Fitting an antibody to Cas2

Our target is the CRISPR-associated protein Cas2 from Bacillaceae. The site spans several helices, with neighbouring strands and loops, and our binder is an antibody Fv.

Here is the target: MEKLKSYLISYDLIGPNRDYDSVTEKIKSYGTWARPLESVWIIKSDDSATTIRDNVFSVMDSNDKLIVTGLTGEAAWQNLSPKLSEWLKENL

And here is the starting design: VH: DVQLQESGPSLVKPSQTLSLTCSVTGDSFASDSWSWIRKFPGNRLEYMGYVDLWDETYYNPSLKSRISITRDTSKNQYYLDLNSVTTEDTATYYCANVKLRYWGQGTLVTVSA VL: DIVLTQSPATLSVTPGNSVSLSCRASQSISINLHWYQQKSHESPRLLIKYASIRLSGIPSRFSGSGSGTDFTLSINSVETEDFGMYFCQQGFVLPVTFGGGTKLEIK

Predicted structure:
Amino acid sequence: MEKLKSYLISYDLIGPNRDYDSVTEKIKSYGTWARPLESVWIIKSDDSATTIRDNVFSVMDSNDKLIVTGLTGEAAWQNLSPKLSEWLKENL
Amino acid sequence: DVQLQESGPSLVKPSQTLSLTCSVTGDSFASDSWSWIRKFPGNRLEYMGYVDLWDETYYNPSLKSRISITRDTSKNQYYLDLNSVTTEDTATYYCANVKLRYWGQGTLVTVSA
Amino acid sequence: DIVLTQSPATLSVTPGNSVSLSCRASQSISINLHWYQQKSHESPRLLIKYASIRLSGIPSRFSGSGSGTDFTLSINSVETEDFGMYFCQQGFVLPVTFGGGTKLEIK
Repeated sequence: MEKLKSYLISYDLIGPNRDYDSVTEKIKSYGTWARPLESVWIIKSDDSATTIRDNVFSVMDSNDKLIVTGLTGEAAWQNLSPKLSEWLKENL
Repeated sequence: DVQLQESGPSLVKPSQTLSLTCSVTGDSFASDSWSWIRKFPGNRLEYMGYVDLWDETYYNPSLKSRISITRDTSKNQYYLDLNSVTTEDTATYYCANVKLRYWGQGTLVTVSA
Repeated sequence: DIVLTQSPATLSVTPGNSVSLSCRASQSISINLHWYQQKSHESPRLLIKYASIRLSGIPSRFSGSGSGTDFTLSINSVETEDFGMYFCQQGFVLPVTFGGGTKLEIK
């Protein structure tokens, strides 16, 4: 099994549907995730960034904005919950 | 590597609760999301639901709120409870991660008087 | 729920020949279609994710194609170890659903 990589996912829903629920469920389908900010997620996956983008974008409007970027593991944060901080320390 | 193993009774009487345990070995139990799937006689697969790393759940509406999925991170286990079973609940039950990449070997549960 | 219809229900094949298995979705699921093999007394084994991406360790004789509603799993030069059940699965929307399966058996 290939080693899981950490990815940051962030979006702006611009189109008329603004279906935040569908995007949320799609990202949660990766199984290993955290949501540090309202539209910023971190996941662990062995899928490529391109595959993750295509999968998440499949439930978005054509003019929505989406970024998927790999993470090196170095991170800092402020005012996140203890439970979320623990996840970040363990998974980044 | 992640390994999953189902355990529980192989025979349950109608109207009782079917209770199964999935034991997970390997890294990341507390930080992953875990599913139950069942396979009926005749090879039909049904996705039952999941519990996620934040203890939130999804349940297939077809199970009419008879289902409960919970987890215990201190034991690296998660559980299926299916209430009020009938013979139609006879199936092989699998645990798996939410991505359906890693599966247990399955356990046959027969519902019979 | 999204219905996945697999055809044929059974394929009889002589080892060495090639086969194609079909999965059709009741609505577009983009590329969110995955293929599993399940042999007797074993758990499902993921072969192909996102219609066409073969998992590491899966022989190159397996390939997948399609998008939208029509998907195909191809097995070139079937080997005796390939006999068993094949399922498609959509991950586009909850609940996750599976096809009814195609049994690949020796002719």

Numbering runs sequentially along each chain, without an antibody scheme. Every structure and binding outcome here is computed, not measured. Each mutant is made from, and compared with, the best design so far, which I call the incumbent.

We begin with heavy-chain V98I and K99E, and light-chain G91A and L94F. Heavy-chain Val98 grazes target Ser29 and Lys99 rests on target Tyr30; light-chain Gly91 hydrogen-bonds to target Lys26 and Leu94 meets target Glu25. The predicted grip loosens greatly. Heavy-chain Glu99 hardly reaches the tyrosine, and nearby target Asp46 and Asp47 may repel it, though the other swaps could contribute.

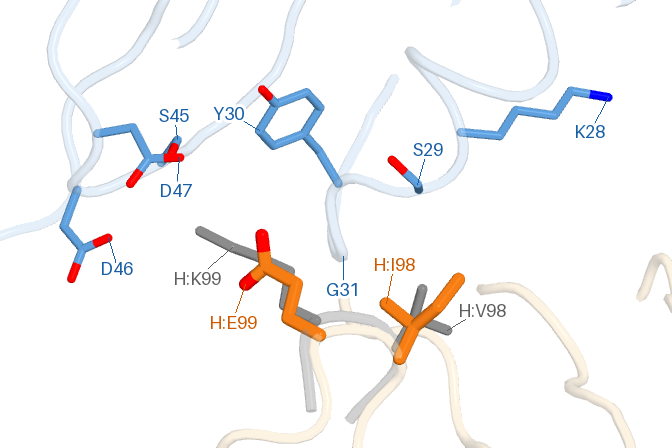
Heavy-chain V98I and K99E near target Tyr30, Asp46 and Asp47, with old side chains gray, new ones orange and target residues blue. Throughout, dashed lines are the polar contacts of just the one model drawn; the text goes by what most predictions agree on, which may be fewer bonds.

Now take heavy-chain Y50F and D52N. Tyr50 has no lasting contact, and Asp52 only brushes target Trp33. After these swaps, the binder is predicted to hold on far more loosely than the incumbent. No reliable pose emerges, and the sparse original contacts don't explain why.

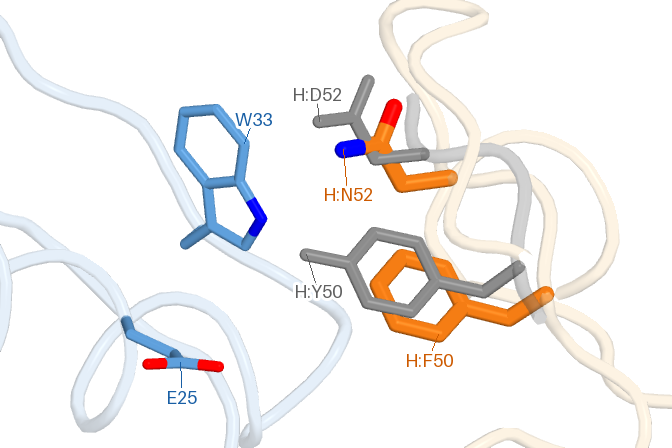
Heavy-chain D52N and Y50F with target Glu25 and Trp33.

Next come heavy-chain S31Q, W54E, V98K and Y102F. Ser31 hydrogen-bonds to target Asn91, Val98 skims target Ser29, and Tyr102 lies against target Met1. Trp54 nestles among target Trp33, Ala34, Lys83, Leu84 and Trp87. This mutant is expected to bind far less readily. Its placement is uncertain, but a carboxylate is probably a poor substitute for an indole on that largely nonpolar patch.

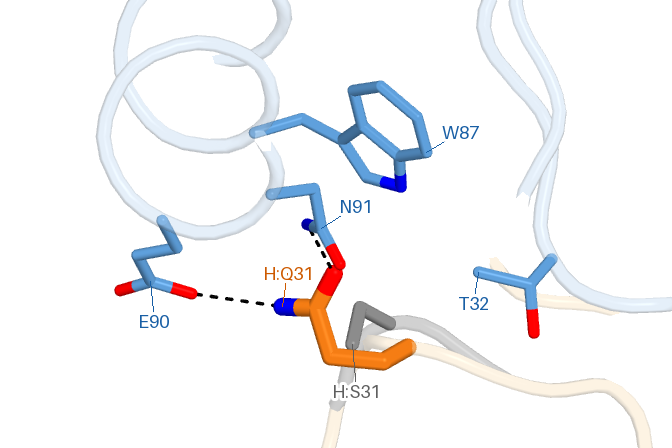
Heavy-chain S31Q beside target Trp87, Glu90 and Asn91.

Consider heavy-chain V98L and R101K with light-chain N32S and V93R. In order, the old residues brush target Ser29, rest on its Met1, hydrogen-bond to its Asn55 and graze its Lys26. Computationally, this mutant binds comparably to the incumbent, which stays. Heavy-chain Leu98 settles against target Ser29 and Gly31, Lys101 forms a salt bridge with target Asp46, and light-chain Ser32 preserves the hydrogen bond. Added contacts evidently need not bring a net gain.

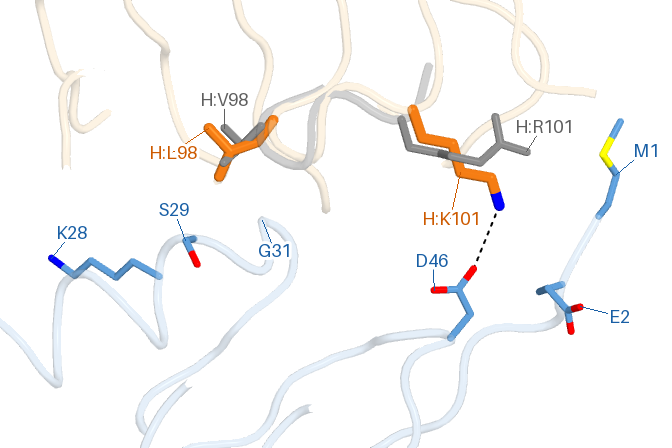
Heavy-chain V98L and R101K with target Met1, Ser29, Gly31 and Asp46.

Our next mutant carries heavy-chain S31M, W54N and K99D, plus light-chain S30N. The heavy-chain originals engage target Asn91, the Trp33 patch and Tyr30 respectively; the light-chain serine skims target Ser58. The predicted verdict is strongly destabilizing for binding. There is no trustworthy pose, but two suspects recur: losing the tryptophan, and placing an acid at heavy-chain 99.

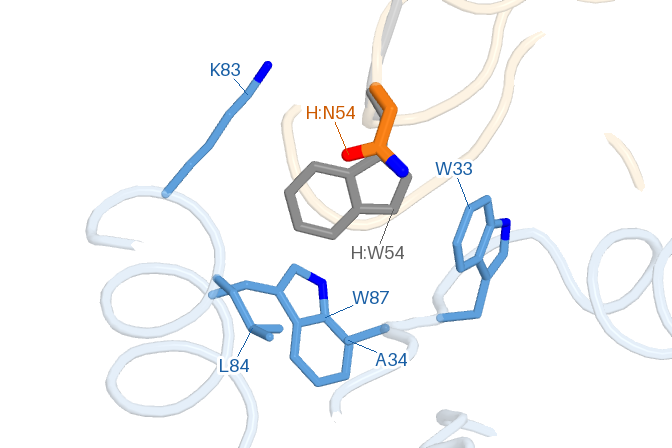
Heavy-chain W54N, laid onto the earlier design's pose, with target Trp33, Lys83 and Trp87.

Now we alter the binder by heavy-chain S33V and L53P. Ser33 sits against target Gly31 and hydrogen-bonds to its backbone, while Leu53 leans on target Trp33 and Trp87. The modelled grip becomes much looser, with no dependable pose. Valine may crowd the close backbone approach, and proline may distort its own loop.

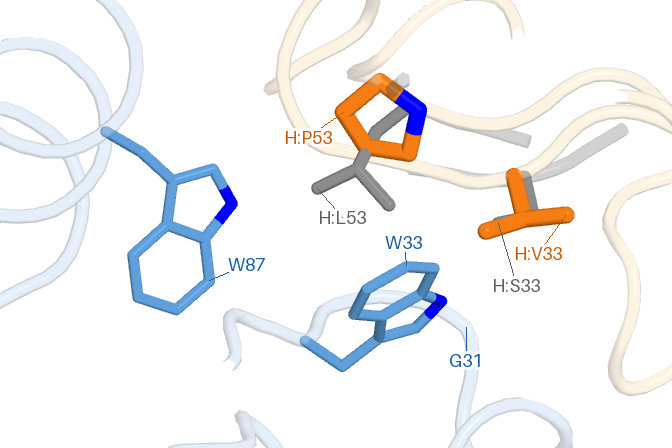
Heavy-chain S33V and L53P with target Gly31, Trp33 and Trp87.

Try heavy-chain S31G, S33K and R101A with light-chain F92Y. The heavy-chain originals contact target Asn91, Gly31 and Met1 respectively, and the phenylalanine covers target Ser58 and Val59. The binder is now predicted to engage far less readily. It cannot be placed with confidence. Lysine plausibly fails to fit where the small serine meets target Gly31, but no swap is tested alone.

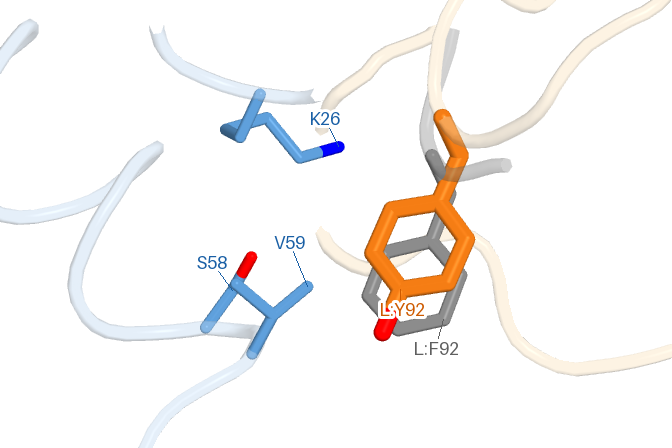
Light-chain F92Y with target Lys26, Ser58 and Val59.

What about heavy-chain D32N and S33D? Asp32 lightly touches target Gly31 and Thr32, while its neighbour Ser33 bonds to that glycine. Computationally, this mutant compares very unfavorably with the incumbent. No convincing pose appears; pressing a charge against the target backbone is one likely cost.

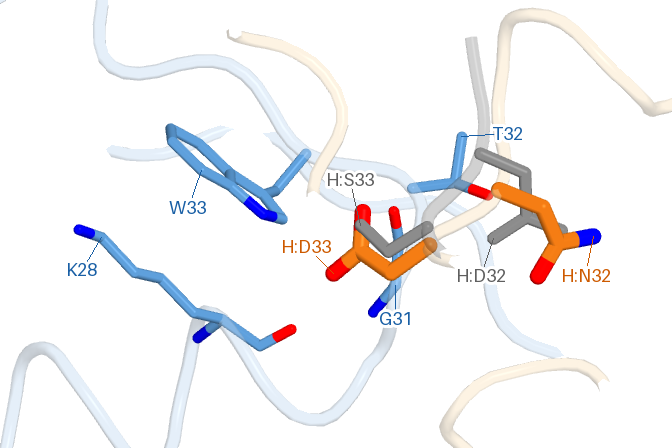
Heavy-chain S33D and D32N, laid onto the earlier design's pose, near target Gly31 and Thr32.

Next we have heavy-chain Y50M, D52V, L53I and W54Y. Tyr50 makes no steady contact, Asp52 grazes target Trp33, and Leu53 and Trp54 both meet the target's Trp33 and Trp87. The computed verdict is heavily destabilizing for binding. Heavy-chain Tyr54 keeps target Trp33 and Lys83 but loses its Ala34, Leu84 and Trp87. The backbone pairing with target Gly31 also passes from heavy-chain Ser33 to Ile53. New packing by heavy-chain Val52 and Ile53 apparently cannot compensate.

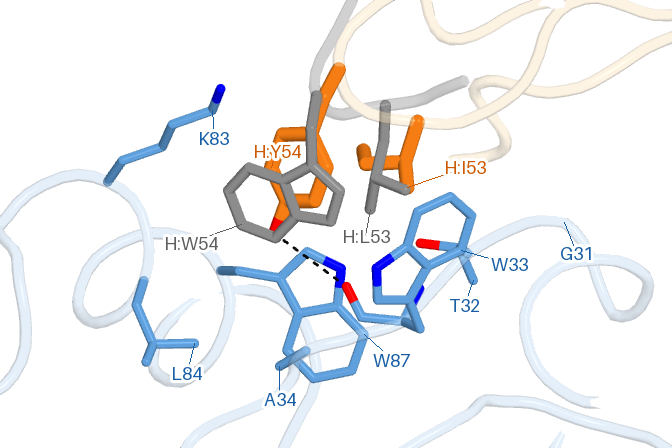
Heavy-chain W54Y and L53I with target Gly31, Trp33, Lys83 and Trp87.

Take heavy-chain D32Y, Y50K, E56D and K99Q. Asp32 skims target Thr32, Tyr50 has no regular partner, Glu56 salt-bridges target Lys28, and Lys99 lies on target Tyr30. The predicted verdict is neutral for binding, so the incumbent stays. Heavy-chain Tyr32 meets target Leu4 and Thr32, Lys50 pairs with target Glu25, and Gln99 bonds to the backbone of target Tyr30. These gains may be offset by losing the bridge to target Lys28 and light-chain Tyr50's bond to target Asp47.

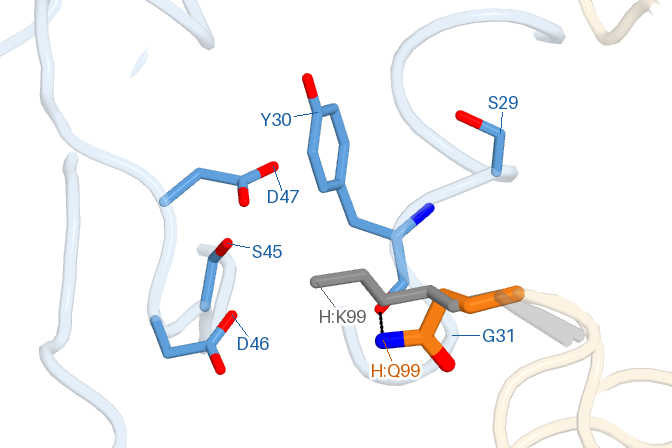
Heavy-chain K99Q near target Tyr30, Ser45 and Asp47.

We alter the binder by heavy-chain L53A and K99Y, and light-chain Y50N and L94N. The heavy-chain originals touch the target's tryptophan pair and Tyr30. Light-chain Tyr50 contacts target Asp47, Thr51 and Asn55, and Leu94 meets target Glu25. The predicted grip is about unchanged, and we keep the incumbent. Packing thins, but the new asparagines hydrogen-bond to target Asp47 and Glu25, and heavy-chain Asp55 gains a salt bridge to target Lys83, perhaps balancing the loss.

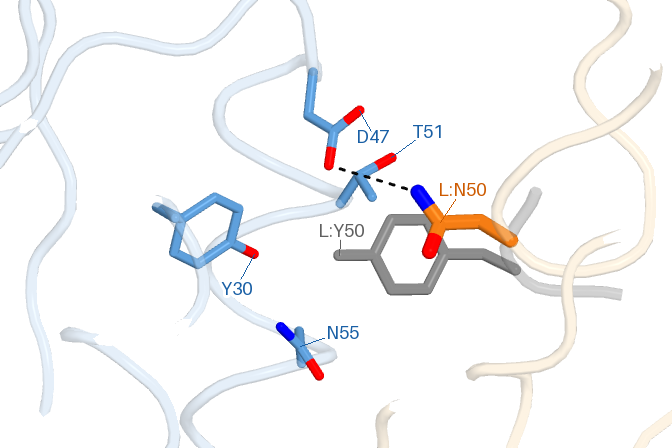
Light-chain Y50N with target Asp47, Thr51 and Asn55.

Now heavy-chain S31Q and V98Q replace the serine bonded to target Asn91 and the valine skimming target Ser29 and Gly31. Afterwards, the modelled binder holds on about as tightly as the incumbent, which remains. Heavy-chain Gln31 bonds to target Thr32, Glu90 and Asn91, and Gln98 fits against target Ser29 and Gly31. Both positions seem to have room, so S31Q alone probably doesn't explain the earlier loss alongside W54E.

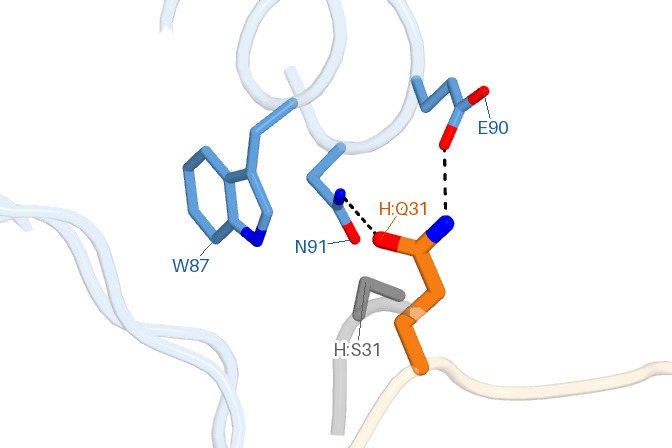
Heavy-chain S31Q with target Trp87, Glu90 and Asn91.

Here is heavy-chain Y50E with light-chain Y50W, S56E and L94A. The heavy-chain tyrosine lacks a steady contact; the light-chain originals respectively bond to target Asp47, graze its Glu2 and rest on its Glu25. This mutant is expected to bind much less readily. The new tryptophan packs broadly, reaching target Tyr30, yet light-chain Asn32, Gly91 and Phe92 lose contacts with target Asn55, Lys26 and Ser58. The larger ring may displace its neighbours.

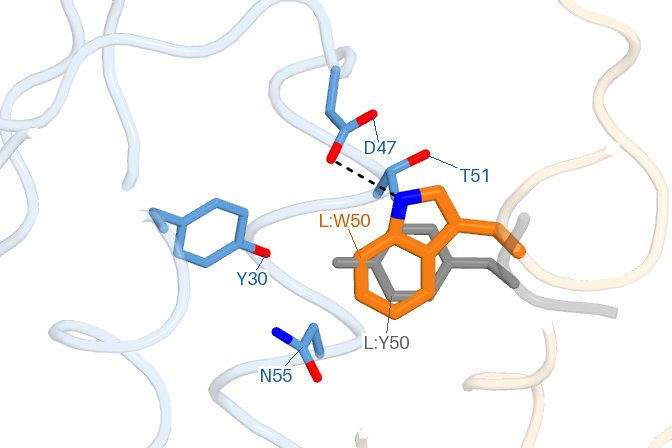
Light-chain Y50W among target Tyr30, Asp47, Thr51 and Asn55.

Consider heavy-chain L53K and light-chain Y50D. The leucine lies on target Trp33 and Trp87, and the tyrosine spans target Asp47, Thr51 and Asn55. Computationally, binding is far less favorable than the incumbent's. Without a credible pose, we can only infer that an acid beside target Asp47, or a charge against the tryptophans, is costly.

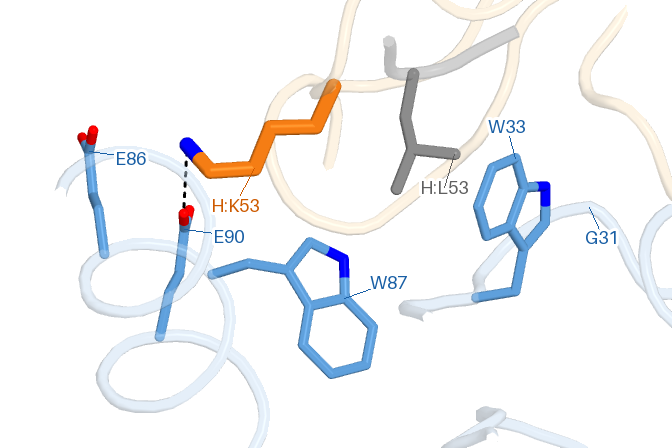
Heavy-chain L53K near target Trp33, Trp87 and Glu90.

Next are heavy-chain K99R and light-chain F92Y. The lysine rests on target Tyr30; the phenylalanine covers target Ser58 and Val59 and bonds through its backbone to target Lys26. The predicted verdict is stabilizing for binding, and this mutant becomes the incumbent. Both new residues keep those contacts, and light-chain Tyr92 adds a hydrogen bond to the backbone of target Ser58, although light-chain Tyr50 loses its bond to target Asp47. The added hydroxyl may help, as may arginine near the acidic loop; we cannot divide the credit.

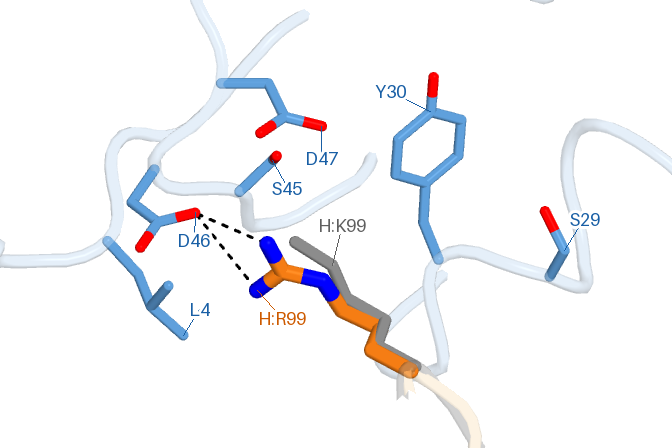
Heavy-chain K99R with target Tyr30, Ser45, Asp46 and Asp47.

We alter this design by heavy-chain D52E and light-chain Y50N. The aspartate just reaches target Trp33, and the tyrosine lies across target Asp47 and Thr51 while bonding to its Asn55. The predicted grip loosens sharply, leaving no reliable pose. Since Y50N is tolerated in another combination, suspicion falls on D52E, perhaps through loop shape, though the backgrounds differ.

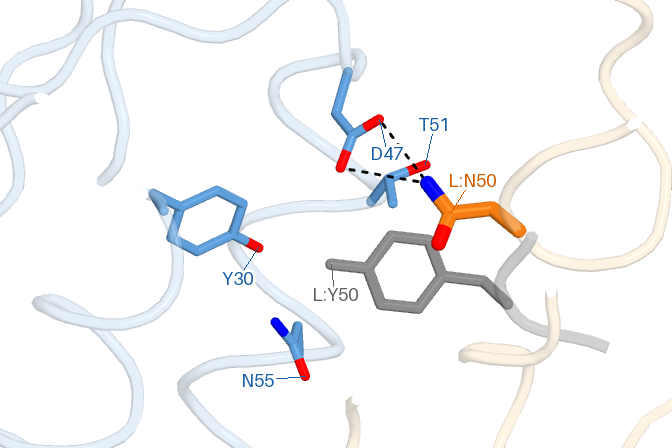
Light-chain Y50N beside target Tyr30, Asp47, Thr51 and Asn55.

Now take heavy-chain D32T, L53H, V98M and R101K. In the incumbent, Asp32 bonds to target Thr32, Leu53 meets the target's tryptophan pair, Val98 rests on target Ser29 and Gly31, and Arg101 has no stable partner. After these swaps, the binder is predicted to hold on more tightly, and all four carry forward. Heavy-chain Thr32 bonds to the backbones of target Gly31 and Thr32, and heavy-chain His53 takes over Trp54's bond to the backbone of target Trp33. Heavy-chain Met98 keeps the packing, and Lys101 bridges to target Asp46. That bridge also appears in a neutral mutant, so the backbone bonds may matter more.

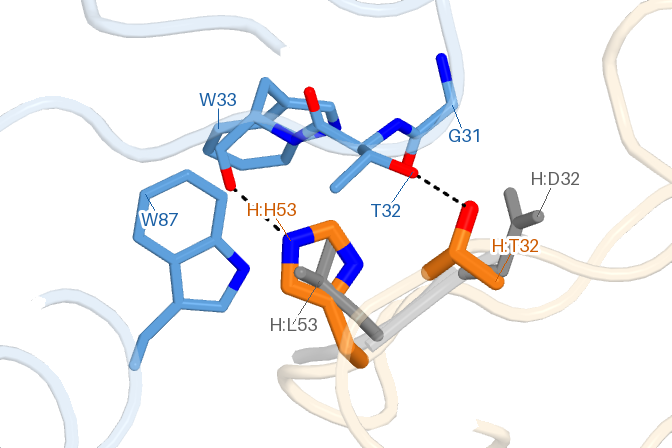
Heavy-chain L53H and D32T with target Gly31, Thr32, Trp33 and Trp87.

Try heavy-chain W54D, D55S and Y102T with light-chain I53V. The tryptophan packs among target Trp33, Ala34, Lys83 and Trp87; the others merely brush target Lys83, Glu2 and Thr51 respectively. This mutant is expected to bind far less readily. The pose shifts, none of the new residues holds a contact, and heavy-chain Thr32 loses its bond to target Gly31. Removing the large ring is the likeliest cause.

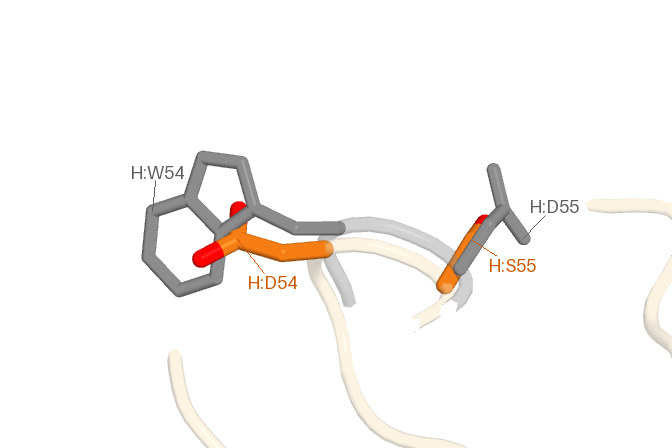
Heavy-chain W54D and D55S, with the old binder laid onto the new pose and no target residue within drawing range.

The best design overall therefore carries heavy-chain D32T, L53H, V98M, K99R and R101K, with light-chain F92Y. Its predicted binding is far better than the starting design's, and its interface is modelled with confidence.

Here is its sequence: VH: DVQLQESGPSLVKPSQTLSLTCSVTGDSFASTSWSWIRKFPGNRLEYMGYVDHWDETYYNPSLKSRISITRDTSKNQYYLDLNSVTTEDTATYYCANMRLKYWGQGTLVTVSA VL: DIVLTQSPATLSVTPGNSVSLSCRASQSISINLHWYQQKSHESPRLLIKYASIRLSGIPSRFSGSGSGTDFTLSINSVETEDFGMYFCQQGYVLPVTFGGGTKLEIK

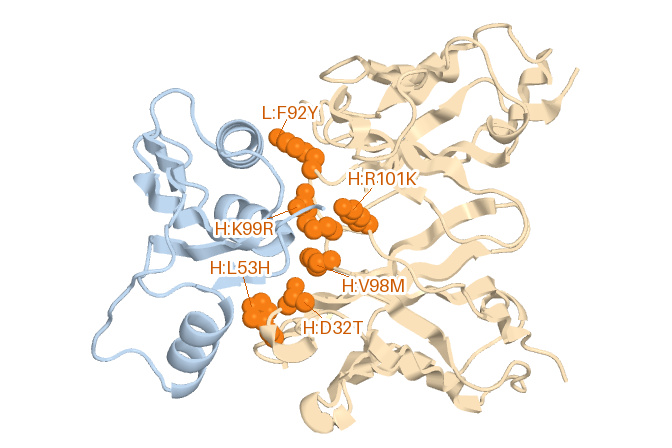
The whole final complex, with the target pale blue, the binder pale orange and side chains that differ from the start as orange spheres.

So what does this target want? The predictions favor hydrogen bonds to its backbone from Gly31 to Trp33, supplied by heavy-chain Thr32, Ser33 and His53, and a tryptophan at heavy-chain 54 against target Trp33 and Trp87. They favor positive charges facing target Asp46 and Asp47, here heavy-chain Arg99 and Lys101 and light-chain Lys49. Along the target helix from Thr51 to Val59, they favor rings that both pack and hydrogen-bond, namely light-chain Tyr50 and Tyr92. Heavy-chain 31 and 98 accept some longer side chains.

The predictions disfavor an acid at heavy-chain 99 and every tested replacement of heavy-chain Ser33, Trp54 or Asp52, even though that aspartate scarcely touches the target. Because the swaps always come in groups, these preferences remain inferences, but they suggest keeping those three residues and adding backbone hydrogen bonds around them.